Interviewer: The starting design is a nanobody against a YcxB-like C-terminal domain-containing protein from Clostridium.

Target sequence: MGYFLCSKHISKKNIEMIKEFSKENSFKIKTIFNEDGAVINNLTTSSKVEIKYESFVRFEETSNMYLLITRSGQQSFIFKKCLNDEEINSFKDFIKEKCKNIKWDSR

Starting nanobody: QVQLQESGGGLVQAGGSLRLSCAASGHSISRYNVGWFRQAPGKEREFVGAIAGDGGEWSYADSVKDRFTISRDNAKNTVYLEMNNLKPEDTAVYYCAARSRNKPLSVYPSDYDYWGQGTQVTVSS

The two are predicted to dock like this:
């Protein structure tokens, strides 16, 4: 049997999310949205990618998650079930402020 | 089909610095994510670092973080690897490699489609 866990820390300056899935295909990914950029740290593979906010060009929503996507196709997944409604609004506001190259629906 | 040529390798004493260049021809380097890899005698080719085509994403191996810096100069069609505080363990042939900028950065050599011939870096103690 596997499990899925998420944890988060959300402040005005930082958003930190850890996603963990365990069993035969376990992974643990820590995503940090700092003042200056994002860090995606795959703790399972010990790989880390640093990203300027200007590199994010798309924000997509599915039924279960939000996706931030860079020009190279690097994806950051945010599971909706890890956030309450107020945290979702804070996350969206933070990303809108930082990611100036994402086109947002202005209607 | 981009062609890549490394230069700037050589012999340097421990604690010293070198800057490697990866010059591209045939296509603009801005169309590619560029990775640096190295291979010491008797070892597998290992990831050093990578930078995205727009310069806005980068990654470094833990063993070189804070000592090595990758930068790109698209006007010169060149990507650089600045190596500081060199150690004997950094001795290797250094390769630059490219893949489409529309794919994520990768630590795996098999994900890169175009390779230079390599430049030797030797760090003496």

How does it sit?

Designer: Every structure and outcome here is a computed prediction, with nothing measured. Numbering runs sequentially along each chain, without an antibody scheme.

The binder's CDR2 lies along a target strand. Its Gly56, Trp58 and Ser59 hydrogen-bond to the backbone of target Lys52, Glu50 and Lys48, respectively, and its Glu57 bonds to target Thr70 and Ser72. Salt bridges join binder Asp54 to target Arg71 and framework Lys65 to target Glu50. From CDR3, Lys103 and Pro104 reach target Ser72 and Gln74.

Interviewer: Each variant is compared with the template, the best design so far. What does mutating the binder's leucine 105 to arginine do?

Designer: This CDR3 leucine grazes target Val49. With arginine, the modelled interface deteriorates sharply, and no reliable pose emerges. A charged group is probably hard to accommodate beside that nonpolar valine.

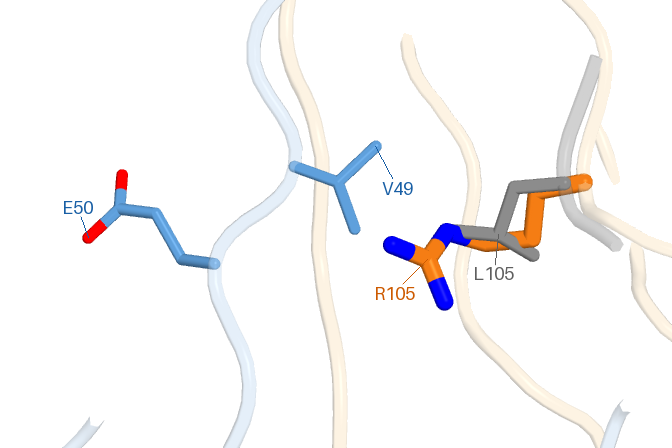
Leucine 105 to arginine, laid onto the template's pose near target Val49 and Glu50, with the old side chain gray, the new orange and target residues blue. Throughout, dashed lines are the polar contacts of just the one model drawn; the description keeps to bonds found in a majority of the models.

Interviewer: What about valine 107 to threonine, also in CDR3?

Designer: The valine lightly touches target Ser47. Predicted binding is essentially unchanged. Threonine, similar in shape but more polar, makes no lasting contact, so there was probably little to lose.

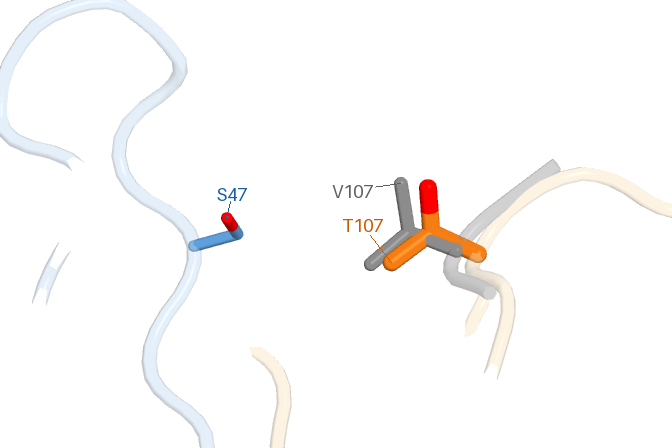
Valine 107 to threonine, beside target Ser47.

Interviewer: And arginine 101 to histidine together with lysine 103 to arginine?

Designer: In CDR3, Arg101 brushes target Arg71 and Ser72, while Lys103 shares a backbone hydrogen bond with Ser72. The pair is predicted to strengthen binding and becomes the template. The contacts stay the same and don't explain the gain. Less positive charge near target Arg71 might help, but neither mutation can be credited alone.

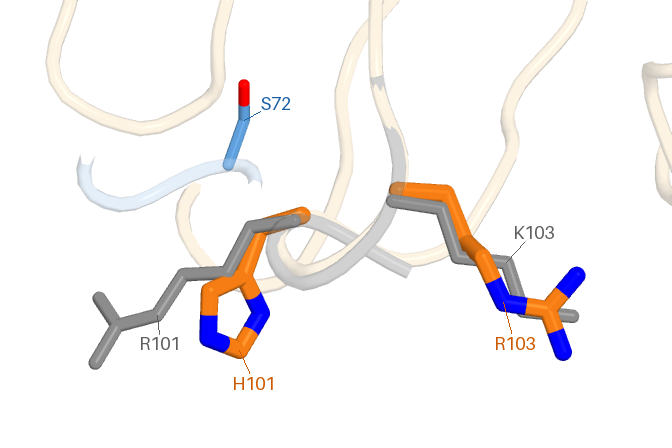
Arginine 101 to histidine and lysine 103 to arginine, with target Ser72.

Interviewer: How does leucine 105 to phenylalanine fare?

Designer: The leucine still only skims target Val49. The modelled interface holds level, and the template stays. The ring does rest against Val49, so there seems to be room, but that packing alone brings no clear benefit.

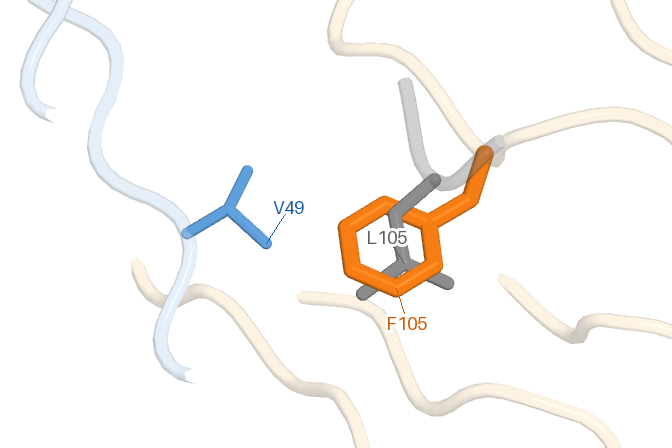
Leucine 105 to phenylalanine, next to target Val49.

Interviewer: In CDR2, what happens with glycine 56 to leucine?

Designer: Glycine's backbone bonds to target Lys52 and Ser55. The modelled interface improves, and Leu56 is carried forward. It keeps the Lys52 bond and packs against target Lys52, Glu54 and Ser55, plausibly covering surface that glycine left bare. Binder Glu57 also gains a hydrogen bond to Ser55, while binder Asp54 loses one.

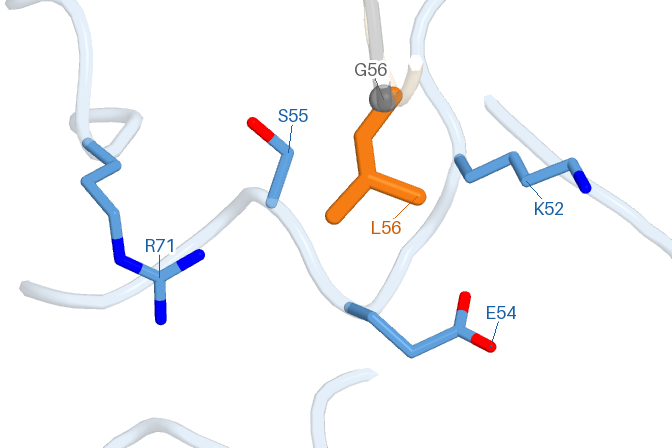
Glycine 56 to leucine, among target Lys52, Glu54, Ser55 and Arg71.

Interviewer: Take valine 34 to serine with arginine 103 to phenylalanine.

Designer: Val34, in CDR1, has no regular target contact, and Arg103 now just grazes target Ser72. This variant is predicted to weaken binding. Ser34 stays clear and Phe103 remains marginal, although binder Trp58 gains a hydrogen bond to target Glu50. The contacts don't account for the loss, and either mutation could be responsible.

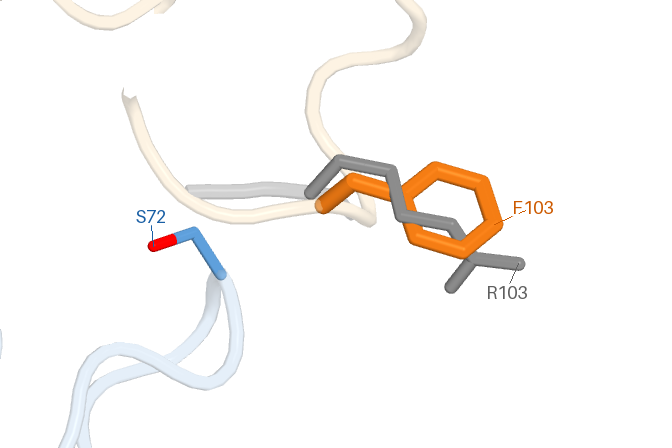
Arginine 103 to phenylalanine, near target Ser72.

Interviewer: What of arginine 103 to lysine plus tyrosine 108 to phenylalanine?

Designer: These CDR3 residues sit at the fringe of target Ser72 and Thr45, respectively. Predicted binding hardly moves, so neither mutation is kept. Lys103 makes a backbone bond with Ser72, Phe108 packs against Thr45, and binder Val107 settles onto target Ser47. Such peripheral contacts apparently add little.

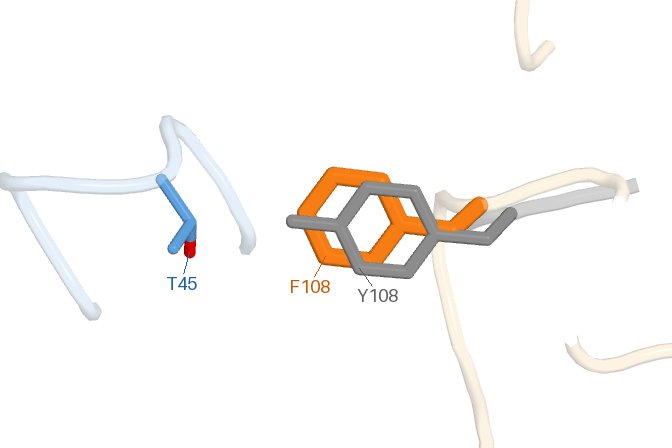
Tyrosine 108 to phenylalanine, beside target Thr45.

Interviewer: How about glutamate 57 to histidine?

Designer: This CDR2 glutamate packs against target Ile51 and Thr70 and hydrogen-bonds to Ser55, Thr70 and Ser72. The mutation is predicted to weaken binding severely, leaving no dependable pose. A carboxylate can accept bonds from several hydroxyls at once, which a histidine ring probably cannot reproduce.

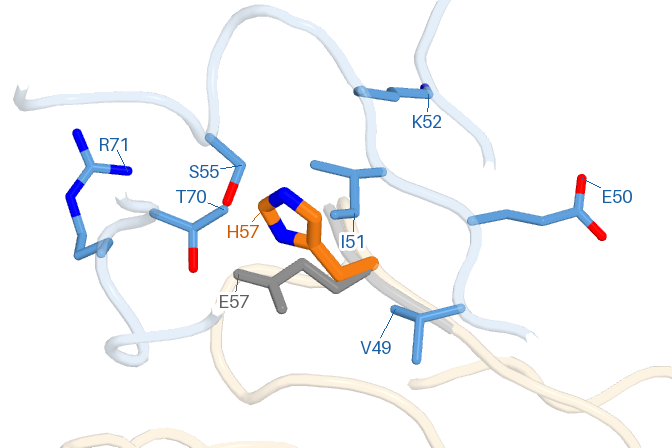
Glutamate 57 to histidine, laid onto the template's pose amid target Val49, Glu50, Ile51, Lys52, Ser55, Thr70 and Arg71.

Interviewer: And serine 59 to tyrosine?

Designer: The binder's serine bonds to the backbone of target Lys48 and sits against Val49. The modelled interface deteriorates drastically. With no trustworthy pose, I can only infer that tyrosine is too large for a spot so close to the target strand.

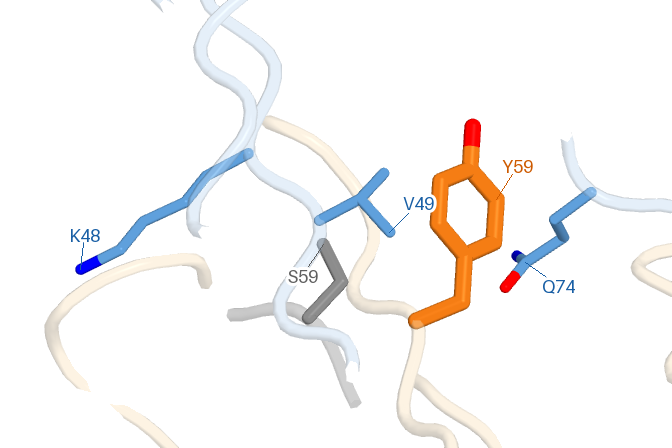
Serine 59 to tyrosine, with target Lys48, Val49 and Gln74.

Interviewer: What does arginine 103 to lysine do by itself?

Designer: Arginine has only a glancing contact with target Ser72, and the swap leaves predicted binding about where it was. Lysine touches Ser72 just as lightly. The two seem interchangeable here, which hints that His101 mattered more in the earlier pair.

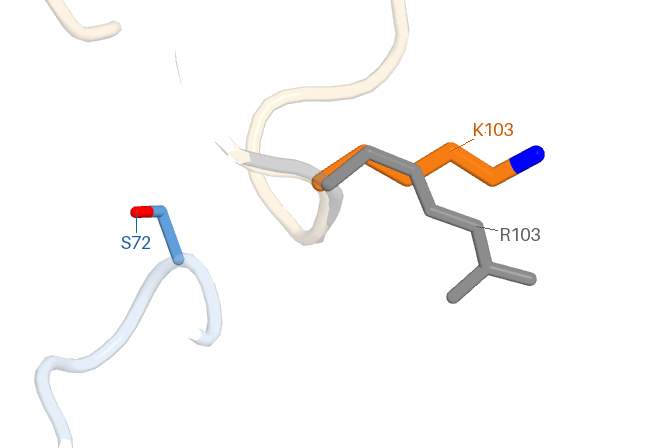
Arginine 103 to lysine, near target Ser72.

Interviewer: Consider serine 59 to aspartate with arginine 103 to tyrosine.

Designer: Ser59 holds the target's Lys48 backbone and meets Val49, while Arg103 brushes target Ser72. A large deterioration of the modelled interface follows, with no settled pose. Aspartate cannot donate a hydrogen bond as serine can, and it would put charge beside a valine, but Tyr103 may share the blame.

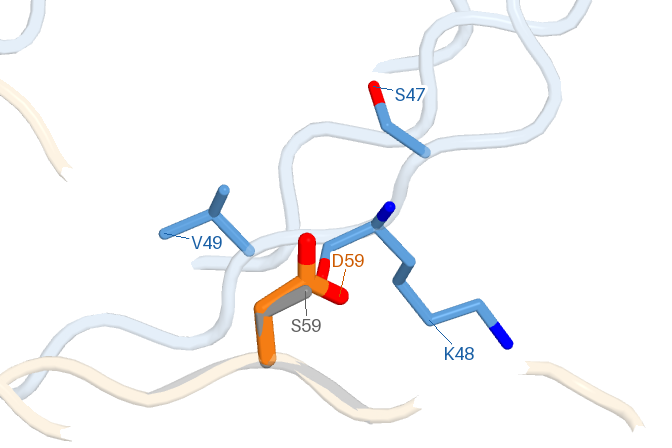
Serine 59 to aspartate, laid onto the template's pose by target Ser47, Lys48 and Val49.

Interviewer: What about arginine 103 to tryptophan with leucine 105 to phenylalanine?

Designer: The old residues make faint contact with target Ser72 and Val49, respectively. Together the mutations are predicted to weaken binding. Phe105 packs on Val49 again, while Trp103 hardly reaches Ser72. Phenylalanine alone was neutral in an earlier template, so suspicion falls on tryptophan, though the contacts show no cause.

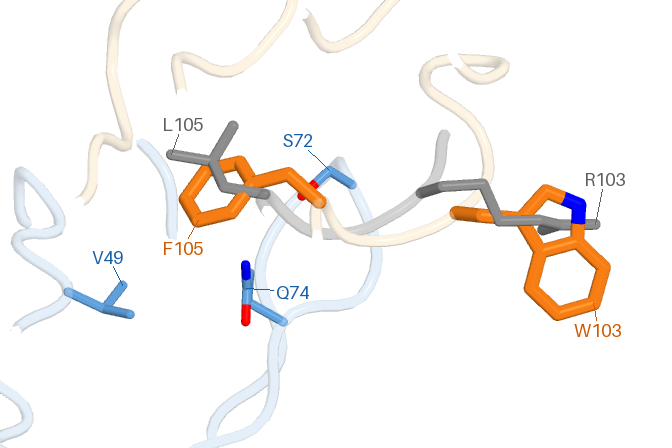
Leucine 105 to phenylalanine and arginine 103 to tryptophan, with target Val49, Ser72 and Gln74.

Interviewer: And leucine 105 to tyrosine?

Designer: From leucine's slight touch on target Val49, the modelled interface improves, making this the template. Tyr105 packs against target Val49, Ser72 and Gln74, and its backbone bonds to Gln74. Contact with target Ser55 passes from binder Leu56 to Glu57. Since phenylalanine gave no gain, the hydroxyl may suit the polar rim of this patch, although it shows no hydrogen bond of its own.

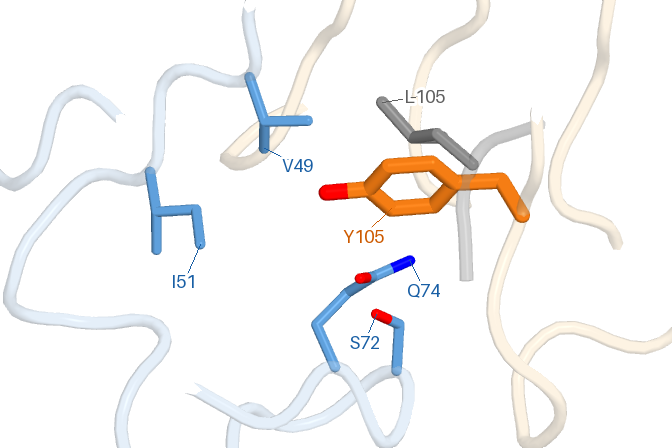
Leucine 105 to tyrosine, among target Val49, Ile51, Ser72 and Gln74.

Interviewer: How does leucine 56 to phenylalanine compare?

Designer: Leu56 packs against target Lys52 and bonds with its backbone. Phenylalanine is predicted to weaken binding greatly. Yet it keeps both contacts and adds target Glu54, while binder Asp54 regains its bond to target Ser55. The contacts don't explain this; perhaps a rigid ring fits less comfortably than leucine.

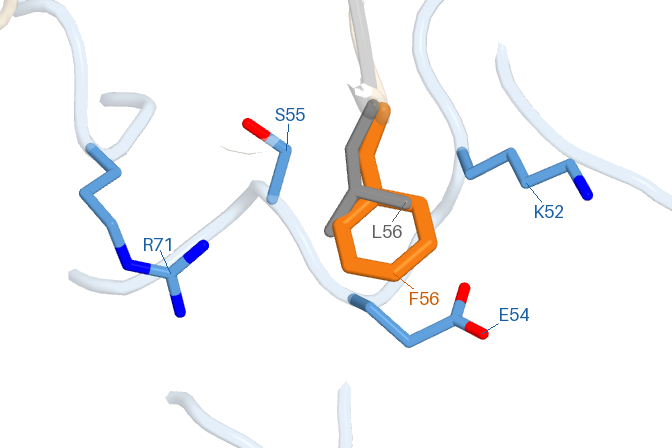
Leucine 56 to phenylalanine, with target Lys52, Glu54, Ser55 and Arg71.

Interviewer: What happens with leucine 56 to tyrosine and arginine 103 to tyrosine?

Designer: Leu56 lies against target Lys52, and Arg103 skims target Ser72. Here the modelled interface deteriorates steeply, and no convincing pose forms. That fits the poor showing of rings at both positions, but their effects can't be separated.

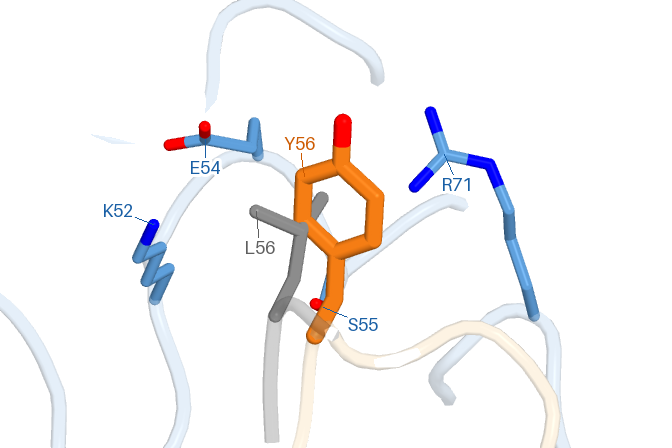
Leucine 56 to tyrosine, near target Lys52, Glu54, Ser55 and Arg71.

Interviewer: And arginine 103 to serine with tyrosine 105 to phenylalanine?

Designer: Arg103 grazes target Ser72; Tyr105 spans target Val49, Ser72 and Gln74. The variant is predicted to weaken binding. Ser103 makes a backbone bond with Ser72. Phe105 keeps Val49 and the backbone bond to Gln74, but loses the packing on Ser72 and Gln74. That supports a role for the hydroxyl, though the serine may also cost something.

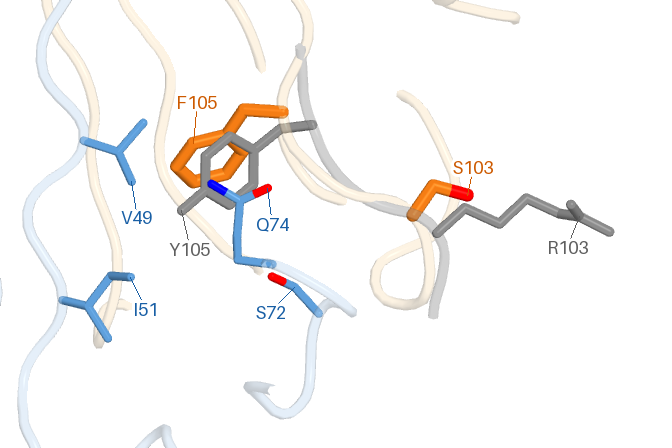
Tyrosine 105 to phenylalanine and arginine 103 to serine, with target Val49, Ile51, Ser72 and Gln74.

Interviewer: Which design comes out best overall?

Designer: The one carrying Leu56, His101, Arg103 and Tyr105. Its modelled interface is greatly improved over the start, though confidence in it is only moderate.

Final nanobody: QVQLQESGGGLVQAGGSLRLSCAASGHSISRYNVGWFRQAPGKEREFVGAIAGDGLEWSYADSVKDRFTISRDNAKNTVYLEMNNLKPEDTAVYYCAARSHNRPYSVYPSDYDYWGQGTQVTVSS

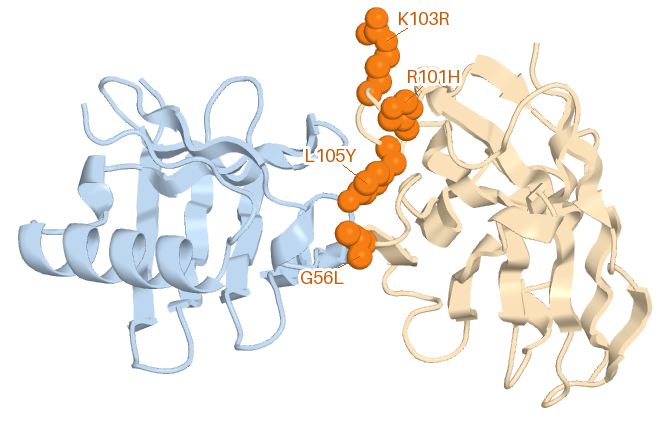
The whole final complex, with the target pale blue, the binder pale orange and side chains that differ from the start as orange spheres.

Interviewer: So what does this target want from a binder?

Designer: The predictions favor backbone pairing along the target's Ser46 to Lys52 stretch, supplied by binder Leu56, Trp58, Tyr60 and Asp62, with binder Asp54 bridging to target Arg71. On the binder, they favor leucine at 56 against target Lys52, glutamate at 57 among the target's hydroxyls, and a small hydrogen-bond donor, serine, at 59. Tyrosine suits 105, reaching from target Val49 to Ser72 and Gln74. Histidine at 101 goes with either arginine or lysine at 103, while conservative changes at 107 and 108 seem to matter little.

They argue against rings at 56, histidine at 57, bulk at 59 and arginine at 105. Aspartate at 59 and uncharged residues at 103 also look unfavorable, though those appear only alongside other mutations.